Worked Problems on a Nanobody Facing the Ribosomal Silencing Factor RsfS

The target is the ribosomal silencing factor RsfS from an unclassified member of the Bacillota, a protein that holds back translation by binding the large ribosomal subunit. The binder is a nanobody, a single antibody domain that reaches its target mainly through three loops, CDR1, CDR2 and CDR3. Every structure and every outcome here is computed, not measured, and may be wrong.

Target sequence: MVRLVIHLLVNLEKLQAELPSTHHAKLAAAAALEKKADDVVLIDMSSVSIMADYFLVCSVHTEGHARGVREAIEESMETSELKLRRREGSDSSGWVLLDWGDIVVHIFRGSEREYYDLEGLWGDAPAVKVEDTRSGDAV
Starting binder sequence: QVQLVESGGGLVRTGGSLRLSCAASGSSVIIKSVKWYRQAPGLQREWIATIVGPIMKQYASSVEGRFTGSRENEETVYLYLNNLEPEDTAVYYCEVRLSGYSGSYWGQGTQVTVSS

The predicted pose of the binder on its target:
């Protein structure tokens, strides 16, 4: 946690001029990475949607992994005083959607991510793969 | 050959309702996602809704709460237009992605006219 927070702060020098939604999107991505979600991608939706500023898309392997990632993201957002507007799907389904307004999180398991291809649906929106920069820390 | 047909447009008074349909024809087609757009005369095409599978429904703020997307079956989706206003007058289009196919398919559009 501390190292990831420090790395985010060093990379945040331009983010002091950014929207709060960018900060929240990065916190959600950090929570997903903490729980070892795969292929964590942020899609900048601000130019293609007025409902959300970011989609976070990530992959998990099991129902338990889905639950762990979902709970970590929800806790991080709650600690930042964000209120969840709605949740769709369940940890046992292949797709969980968490909606905080500015940011919408999509947690996929199995082939549903490739099948629905949200990244392709907004292929002209800027997207960044978020990499885990933590070294060796146990959770 | 897959063909996509929008229908359900027409003339309606302010406050009225319409149901637009977007139907894919062809052997064993399945719509996995739909985006709805509209284009008023002299304006650029405007995104209004996206429905992906059973989970995701998103709407432009101009229509949220008034328009609802739904799936009738594997090859037909609807857009319910409620509490229509003259500003909703436009040609409405659907863009779909189909299971097993790459790229998008567009319909020809259906006219909605809202009179005061």
């Amino acid at each position: 946690m501390v190292r990831l927070v420090i790395h985010l702060l060093v990379n945040l020098e331009k983010l002091q001029a950014e929207l709060p939604s960018t900060h929240h999107a990065k916190l959600a991505a950090a929570a997903a990475l903490e729980k070892k979600a795969d292929d964590v991608v942020l899609i900048d939706m601000s130019s293609v949607s007025i409902m959300a500023d970011y989609f976070l898309v990530c992959s998990v392997h099991t129902e338990g992994h889905a639950r762990g990632v979902r709970e970590a993201i929800e806790e991080s957002m709650e600690t930042s005083e964000l209120k969840l507007r709605r949740r769709e799907g369940s940890d046992s389904s292949g797709w969980v959607l968490l909606d905080w307004g500015d940011i919408v999180v999509h947690i996929f398991r199995g082939s549903e991510r490739e099948y629905y291809d949200l990244e392709g649906l907004w292929g002209d929106a800027p997207a960044v793969k978020v990499e885990d920069t933590r070294s060796g820390d146990a959770v | 050959q897959v063909q996509l047909v929008e229908s359900g447009g027409g003339l309606v008074r302010t406050g009225g309702s319409l149901r637009l349909s977007c139907a894919a024809s062809g052997s064993s087609v399945i719509i996995k996602s739909v985006k709805w757009y509209r284009q008023a005369p002299g304006l650029q095409r405007e995104w209004i809704a996206t429905i992906v599978g059973p989970i995701m429904k998103q709407y432009a703020s101009s229509v949220e709460g008034r328009f609802t997307g739904s799936r009738e079956n594997e090859e037909t989706v609807y857009l319910y237009l409620n509490n229509l206003e003259p500003e909703d007058t436009a040609v409405y289009y659907c863009e779909v992605r189909l299971s097993g196919y790459s790229g998008s398919y567009w319909g020809q559009g259906t006219q909605v006219t809202v009179s005061s």

Residues are numbered straight along each chain as shown, not by an antibody scheme. In the starting model, CDR2 lies over a largely nonpolar surface of the target: binder Val52, Ile55 and Met56 rest among target Phe55, Trp95, Leu97, Leu118 and Trp122. In CDR1, binder Lys32 and Lys35 hydrogen-bond to the target's backbone at Tyr115 and Leu121. In CDR3, binder Arg97 forms a salt bridge with target Asp117, and Ser99 sits against Tyr115. Framework Trp47 leans on target Met51. Each candidate below changes the baseline, meaning the best design so far.

1. The first candidate carries one replacement in CDR2, isoleucine 55 to glycine. In the baseline, binder Ile55 lies against target Glu88, Trp95 and Leu97. What happens to binding in this variant?
Prediction: it likely goes down, by a large margin, and the baseline stays as it is. The backbone of Gly55 hydrogen-bonds to target Arg86, but the side-chain contacts are gone, and neighboring Met56 loses target Trp122. A likely reason is that glycine has no side chain to bury against this nonpolar surface.

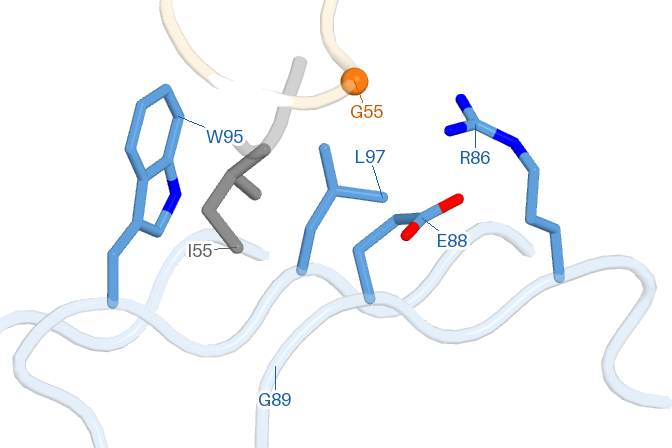
Close-up of isoleucine 55 to glycine, with the old side chain in gray, the new residue in orange and target residues Arg86, Glu88, Gly89, Trp95 and Leu97 in blue. The close-ups each come from a single predicted structure, whose polar contacts are dashed; the discussion ignores those that don't recur across predictions.

2. Two replacements come together: serine 33 to alanine in CDR1 and serine 99 to threonine in CDR3. Binder Ser33 touches target Leu121, and Ser99 touches target Tyr115. Would this variant bind the target less well than the baseline?
Prediction: no, it would be expected to bind better, and it becomes the new baseline. Thr99 keeps its place against Tyr115 and adds a hydrogen bond to it, while Ala33 makes only slight contact with Leu121. Elsewhere, binder Trp47 reaches target Ile50 and Gln58 hydrogen-bonds to Arg86. The new Tyr115 bond may help, but the pair was tried together, so neither replacement can claim the gain.

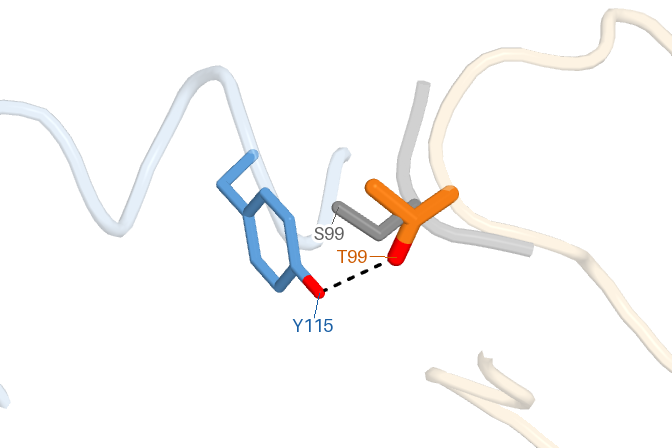
Close-up of serine 99 to threonine beside target Tyr115.

3. This candidate pairs isoleucine 55 to proline in CDR2 with threonine 99 to serine in CDR3. Binder Ile55 lies against target Trp95 and Leu97; Thr99 contacts and hydrogen-bonds to Tyr115. What would you expect if both were applied and tested against the target?
Prediction: expect much weaker binding, probably; the baseline is kept. Pro55 still meets Glu88 and Trp95, and its backbone hydrogen-bonds to Arg86, but Leu97 is lost. Ser99 has little left to do with Tyr115. Binder Lys35 loses its bond to the Leu121 backbone, Trp47 loses Ile50, and Gln58 loses Arg86. These scattered losses probably matter, though the two replacements cannot be separated.

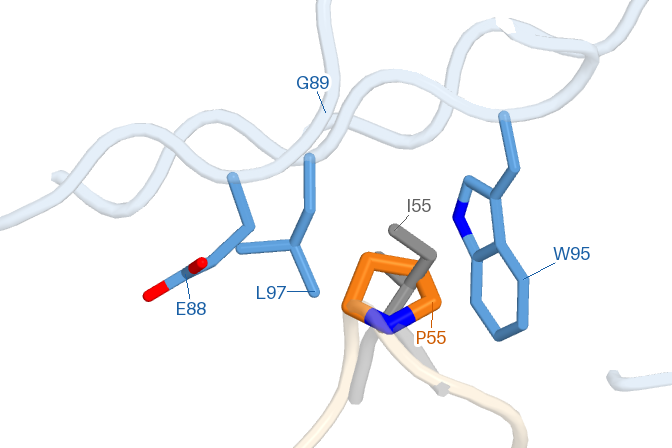
Close-up of isoleucine 55 to proline, with target residues Glu88, Gly89, Trp95 and Leu97.

4. Here glycine 53 in CDR2 becomes tyrosine and arginine 97 in CDR3 becomes proline. Binder Gly53 has only a light brush with target Tyr116. Arg97 hydrogen-bonds to the backbone of target Gly120 and rests on Leu121. Is this pair a gain-of-affinity change?
Prediction: no, it is expected to reduce affinity greatly, and the baseline stands. The model cannot place either new residue reliably on the target, so there are no new contacts to interpret. Proline cannot replace arginine's charge or hydrogen bonding, which may contribute, but the tyrosine could be equally to blame.

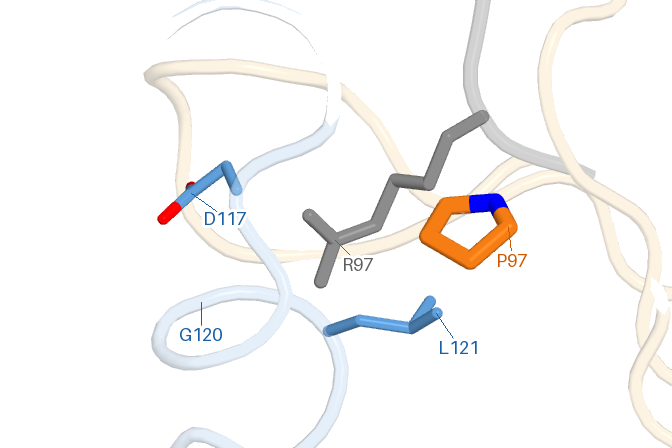
Close-up of arginine 97 to proline, laid onto the earlier design's pose, with target residues Asp117, Gly120 and Leu121.

5. The next candidate combines lysine 32 to valine in CDR1 with threonine 99 to methionine in CDR3. Binder Lys32 hydrogen-bonds to the backbone of target Tyr115 and lies against Tyr115 and Tyr116. Thr99 also contacts and hydrogen-bonds to Tyr115. What happens to binding in this variant?
Prediction: it likely goes down, and far down; the baseline is unchanged. Val32 and Met99 both still touch Tyr115, but both hydrogen bonds disappear. Binder Arg97 gains a salt bridge with Asp117, while Gln58 loses Met51 and Arg86. A plausible reason is that two nonpolar side chains cannot replace the lost polar bonds, although the share owed to each is unknown.

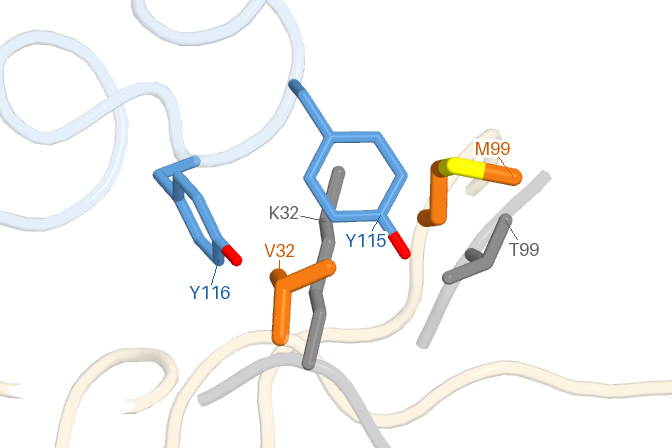
Close-up of lysine 32 to valine and threonine 99 to methionine, with target residues Tyr115 and Tyr116.

6. A single replacement at the end of CDR2 turns glutamine 58 to methionine. Binder Gln58 sits against target Met51 and hydrogen-bonds to Arg86. Would this variant bind the target less well than the baseline?
Prediction: no, it is expected to bind better, and methionine 58 is carried forward. Met58 keeps the contact with Met51 and gives up the bond to Arg86, with no new partner to show for it. The contacts alone therefore do not explain the gain. One possibility is that a nonpolar side chain pays less than an amide to leave water.

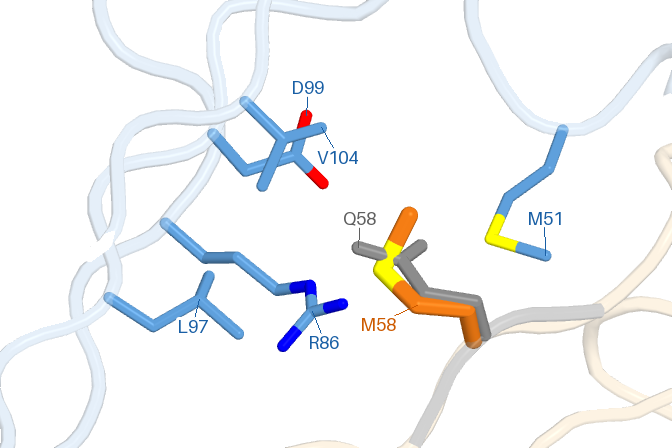
Close-up of glutamine 58 to methionine, with target residues Met51, Arg86, Leu97, Asp99 and Val104.

7. Threonine 99 in CDR3 is now changed alone, to proline. Binder Thr99 contacts target Tyr115 and hydrogen-bonds to it. What would you expect if this replacement were tested against the target?
Prediction: expect weaker binding, likely, so the baseline remains. Pro99 holds no lasting contact with the target. Proline lacks threonine's hydroxyl group, so the loss of the Tyr115 bond is a reasonable explanation in this pose.

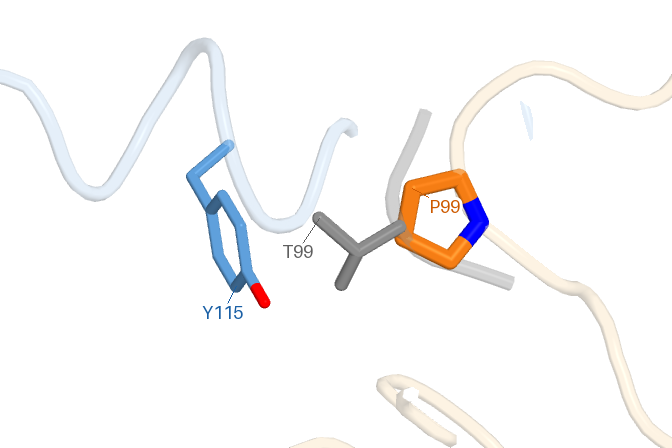
Close-up of threonine 99 to proline beside target Tyr115.

8. In CDR2, methionine 56 is replaced by tryptophan. Binder Met56 is surrounded by target Phe55, Trp95, Leu97, His106 and Trp122. Is this a gain-of-affinity substitution?
Prediction: no, affinity is expected to fall sharply, and the baseline stays. Trp56 keeps all those neighbors and adds Val104 and Leu118, and binder Glu64 forms a salt bridge with target Arg85. Yet Val52 loses Leu118 and Ile55 loses Leu97. The larger ring system may crowd its neighbors, so that more contact at one position does not mean a better fit overall.

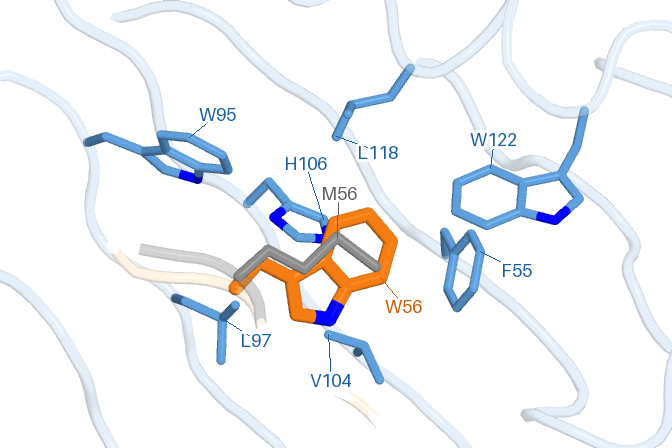
Close-up of methionine 56 to tryptophan, with target residues Phe55, Trp95, Leu97, Val104, His106, Leu118 and Trp122.

9. Alanine 33 in CDR1 is replaced by proline. Binder Ala33 rests against target Leu121. What happens to binding in this variant?
Prediction: it likely goes down by a large amount, and alanine 33 stays in the baseline. The model gives no dependable placement for the variant, so its contacts cannot be read. Proline restricts the backbone far more than alanine or serine does, which may disturb the loop.

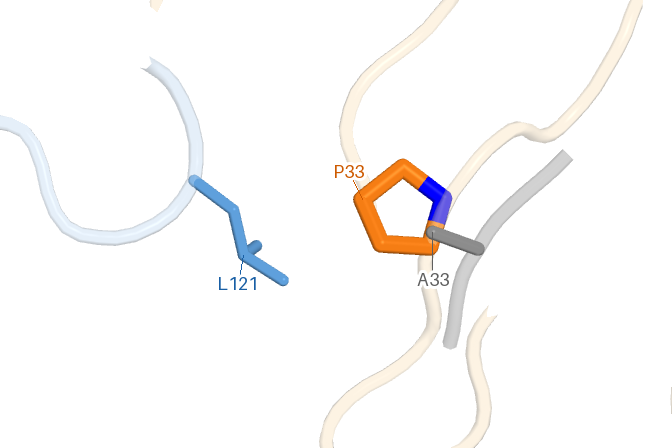
Close-up of alanine 33 to proline beside target Leu121.

10. This candidate joins isoleucine 55 to methionine in CDR2 with threonine 99 to serine in CDR3. Binder Ile55 lies against target Glu88, Trp95 and Leu97, while Thr99 contacts and hydrogen-bonds to Tyr115. Would this variant bind the target less well than the baseline?
Prediction: yes, much less well, so neither replacement is kept. Met55 touches Glu88, Gly89, Trp95 and Val96 but misses Leu97. Ser99 still touches Tyr115 without the hydrogen bond. Binder Trp47 loses Ile50, and Met58 loses Met51. Methionine is nonpolar too, so greasiness alone seems not to satisfy position 55, but the paired change leaves that uncertain.

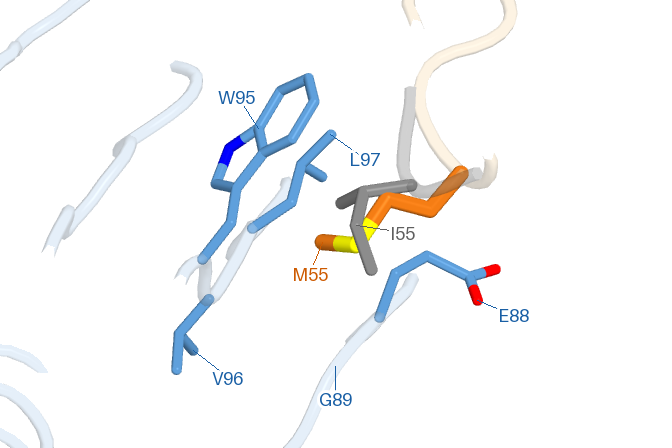
Close-up of isoleucine 55 to methionine, with target residues Glu88, Gly89, Trp95, Val96 and Leu97.

11. Glycine 53 in CDR2 becomes serine. Binder Gly53 makes only marginal contact with target Tyr116. What would you expect if this replacement were tested against the target?
Prediction: expect much weaker binding, probably; glycine 53 stays. Ser53 does gain contact with Trp95 and Tyr116, but nearby Ile55 loses Leu97. Even a small side chain may take up room that this turn of the loop needs.

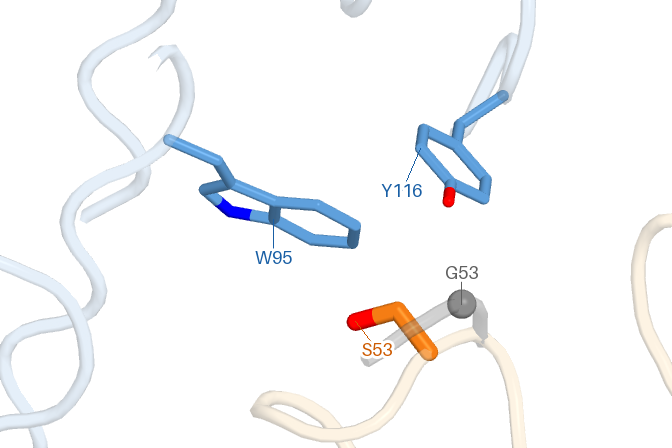
Close-up of glycine 53 to serine, with target residues Trp95 and Tyr116.

12. Two CDR2 positions change at once: threonine 50 to serine and valine 52 to phenylalanine. Binder Thr50 touches target Trp122, and Val52 lies among Trp95, Tyr116 and Leu118. Is this pair a gain-of-affinity change?
Prediction: no, it is expected to reduce affinity greatly, and the baseline is retained. Neither new residue can be located on the target with any assurance. Phenylalanine is much larger than valine and may not fit the same space, but the serine was not tested separately.

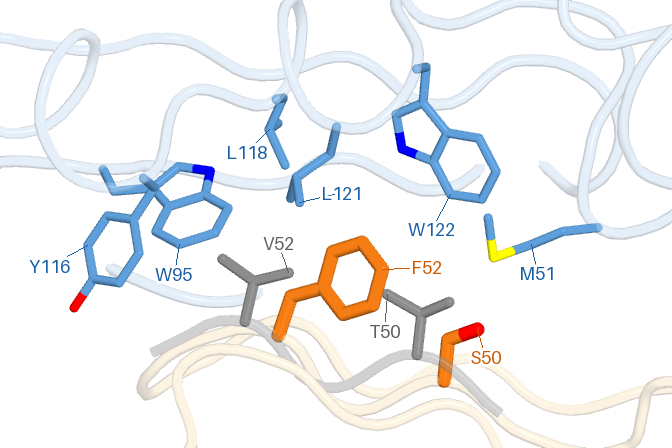
Close-up of valine 52 to phenylalanine and threonine 50 to serine, with target residues Met51, Trp95, Tyr116, Leu118, Leu121 and Trp122.

13. Methionine 56 in CDR2 is replaced by phenylalanine. Binder Met56 contacts target Phe55, Trp95, Leu97, His106 and Trp122. What happens to binding in this variant?
Prediction: it likely goes down, again by a large margin, and methionine 56 remains. Phe56 keeps every one of those neighbors, but binder Trp47 and Met58 both lose target Met51. A rigid aromatic ring may adapt less well here than methionine's flexible chain.

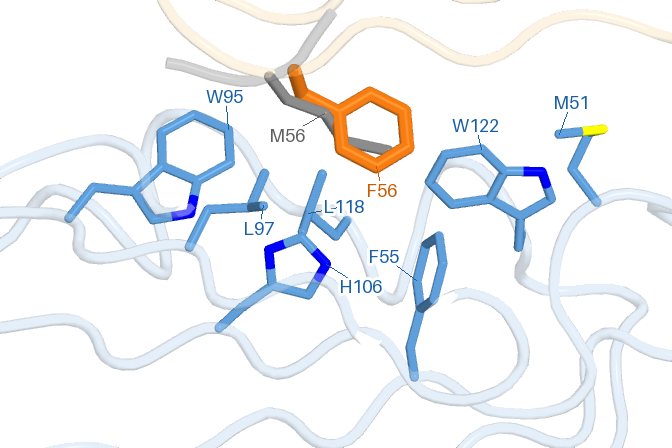
Close-up of methionine 56 to phenylalanine, with target residues Met51, Phe55, Trp95, Leu97, His106, Leu118 and Trp122.

14. Glycine 53 in CDR2 becomes leucine. As before, binder Gly53 only grazes target Tyr116. Would this variant bind the target less well than the baseline?
Prediction: yes, far less well, so glycine is kept. The model does not settle on a trustworthy position for Leu53, and no contacts can be claimed. The added bulk is a likely problem at a position where glycine has no side chain at all.

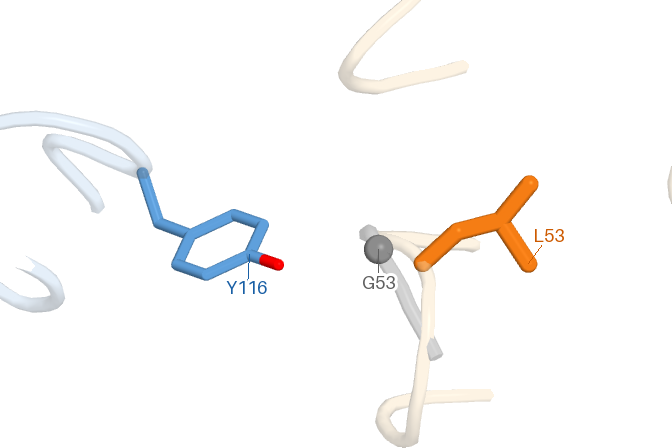
Close-up of glycine 53 to leucine beside target Tyr116.

15. Next door in CDR2, proline 54 is replaced by phenylalanine. Binder Pro54 has a faint contact with target Tyr116. What would you expect if this replacement were tested against the target?
Prediction: expect weaker binding, likely; proline 54 stays in the baseline. Phe54 finds no stable partner on the target, not even Tyr116. A large nonpolar ring with nothing to rest on may be left exposed to water.

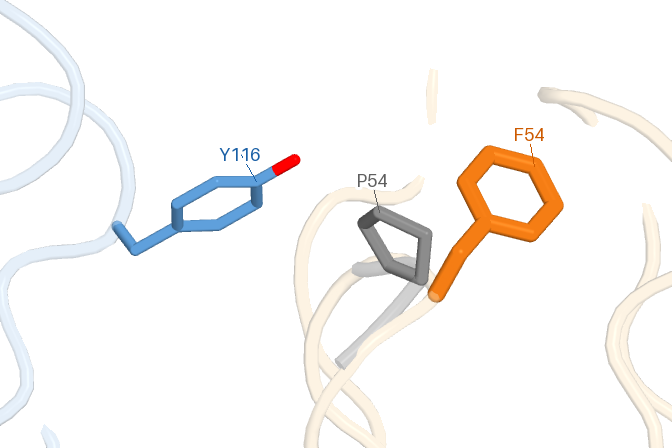
Close-up of proline 54 to phenylalanine beside target Tyr116.

16. This candidate changes lysine 35 to leucine in CDR1 and threonine 99 to alanine in CDR3. Binder Lys35 hydrogen-bonds to the backbone of target Leu121 and lies against Leu121 and Trp122. Thr99 contacts and hydrogen-bonds to Tyr115. Is this pair a gain-of-affinity change?
Prediction: yes, affinity is expected to improve, and both replacements are carried forward. The binder settles in a shifted pose. Leu35 now meets target Met51, and Ala99 has no lasting contact. Binder Lys32 leaves Tyr115 and Tyr116 for Leu121, Ala33 reaches Trp122, and framework Tyr37 reaches Ile50. Leucine's nonpolar side chain suits Met51, which may help, but the gain belongs to the pair and the new pose together.

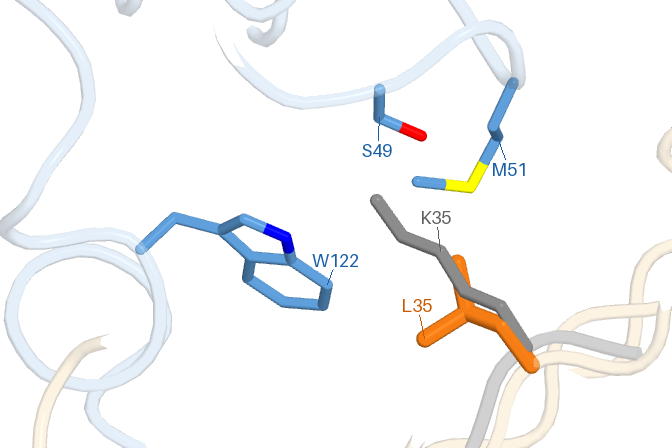
Close-up of lysine 35 to leucine, with the old binder laid onto the new pose and target residues Ser49, Met51 and Trp122.

That last candidate is the best design overall. It differs from the start by alanine 33, leucine 35, methionine 58 and alanine 99, and its predicted binding is far better than the starting design's.

Final binder sequence: QVQLVESGGGLVRTGGSLRLSCAASGSSVIIKAVLWYRQAPGLQREWIATIVGPIMKMYASSVEGRFTGSRENEETVYLYLNNLEPEDTAVYYCEVRLAGYSGSYWGQGTQVTVSS

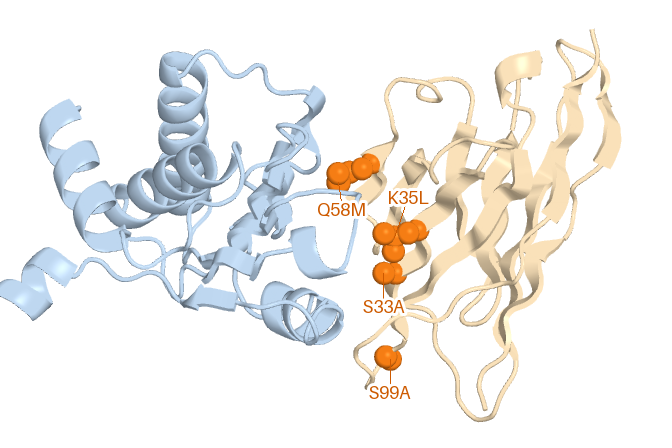
The whole final complex, with the target in pale blue, the binder in pale orange and the side chains that differ from the start as orange spheres.

What does this target want from a binder? The predictions favor a close-fitting nonpolar CDR2 with a few polar anchors around it. Binder Met56 sits at the center, among target Phe55, Trp95, Leu97 and His106, and a flexible, unbranched side chain is favored there over a larger aromatic one. Position 55 favors isoleucine; glycine alone fares badly, while proline and methionine were tried only alongside a change at 99. Position 53 favors glycine, since serine and leucine each do badly alone. Proline is favored over phenylalanine at 54, and valine 52 is best left in place, though its one replacement came with another.

Around target Ile50 and Met51, the predictions favor nonpolar contacts from binder Leu35, Tyr37 and Trp47. Methionine at 58 is favored over glutamine, and in the final model it lies by Arg86 and Val104. Position 33 favors something small, and proline should be avoided there.

For polar anchoring, keep arginine at 97: in the final model it forms a salt bridge with target Asp124 and hydrogen-bonds to the Leu121 backbone. Glu64 likewise pairs with target Arg86. Position 99 depends on the pose: threonine's bond to Tyr115 seems useful in the earlier one, yet alanine is accepted in the shifted one. The broadest lesson is to judge a replacement by its effect on the whole interface, because several candidates keep or add contacts at the changed position and are still predicted to bind worse.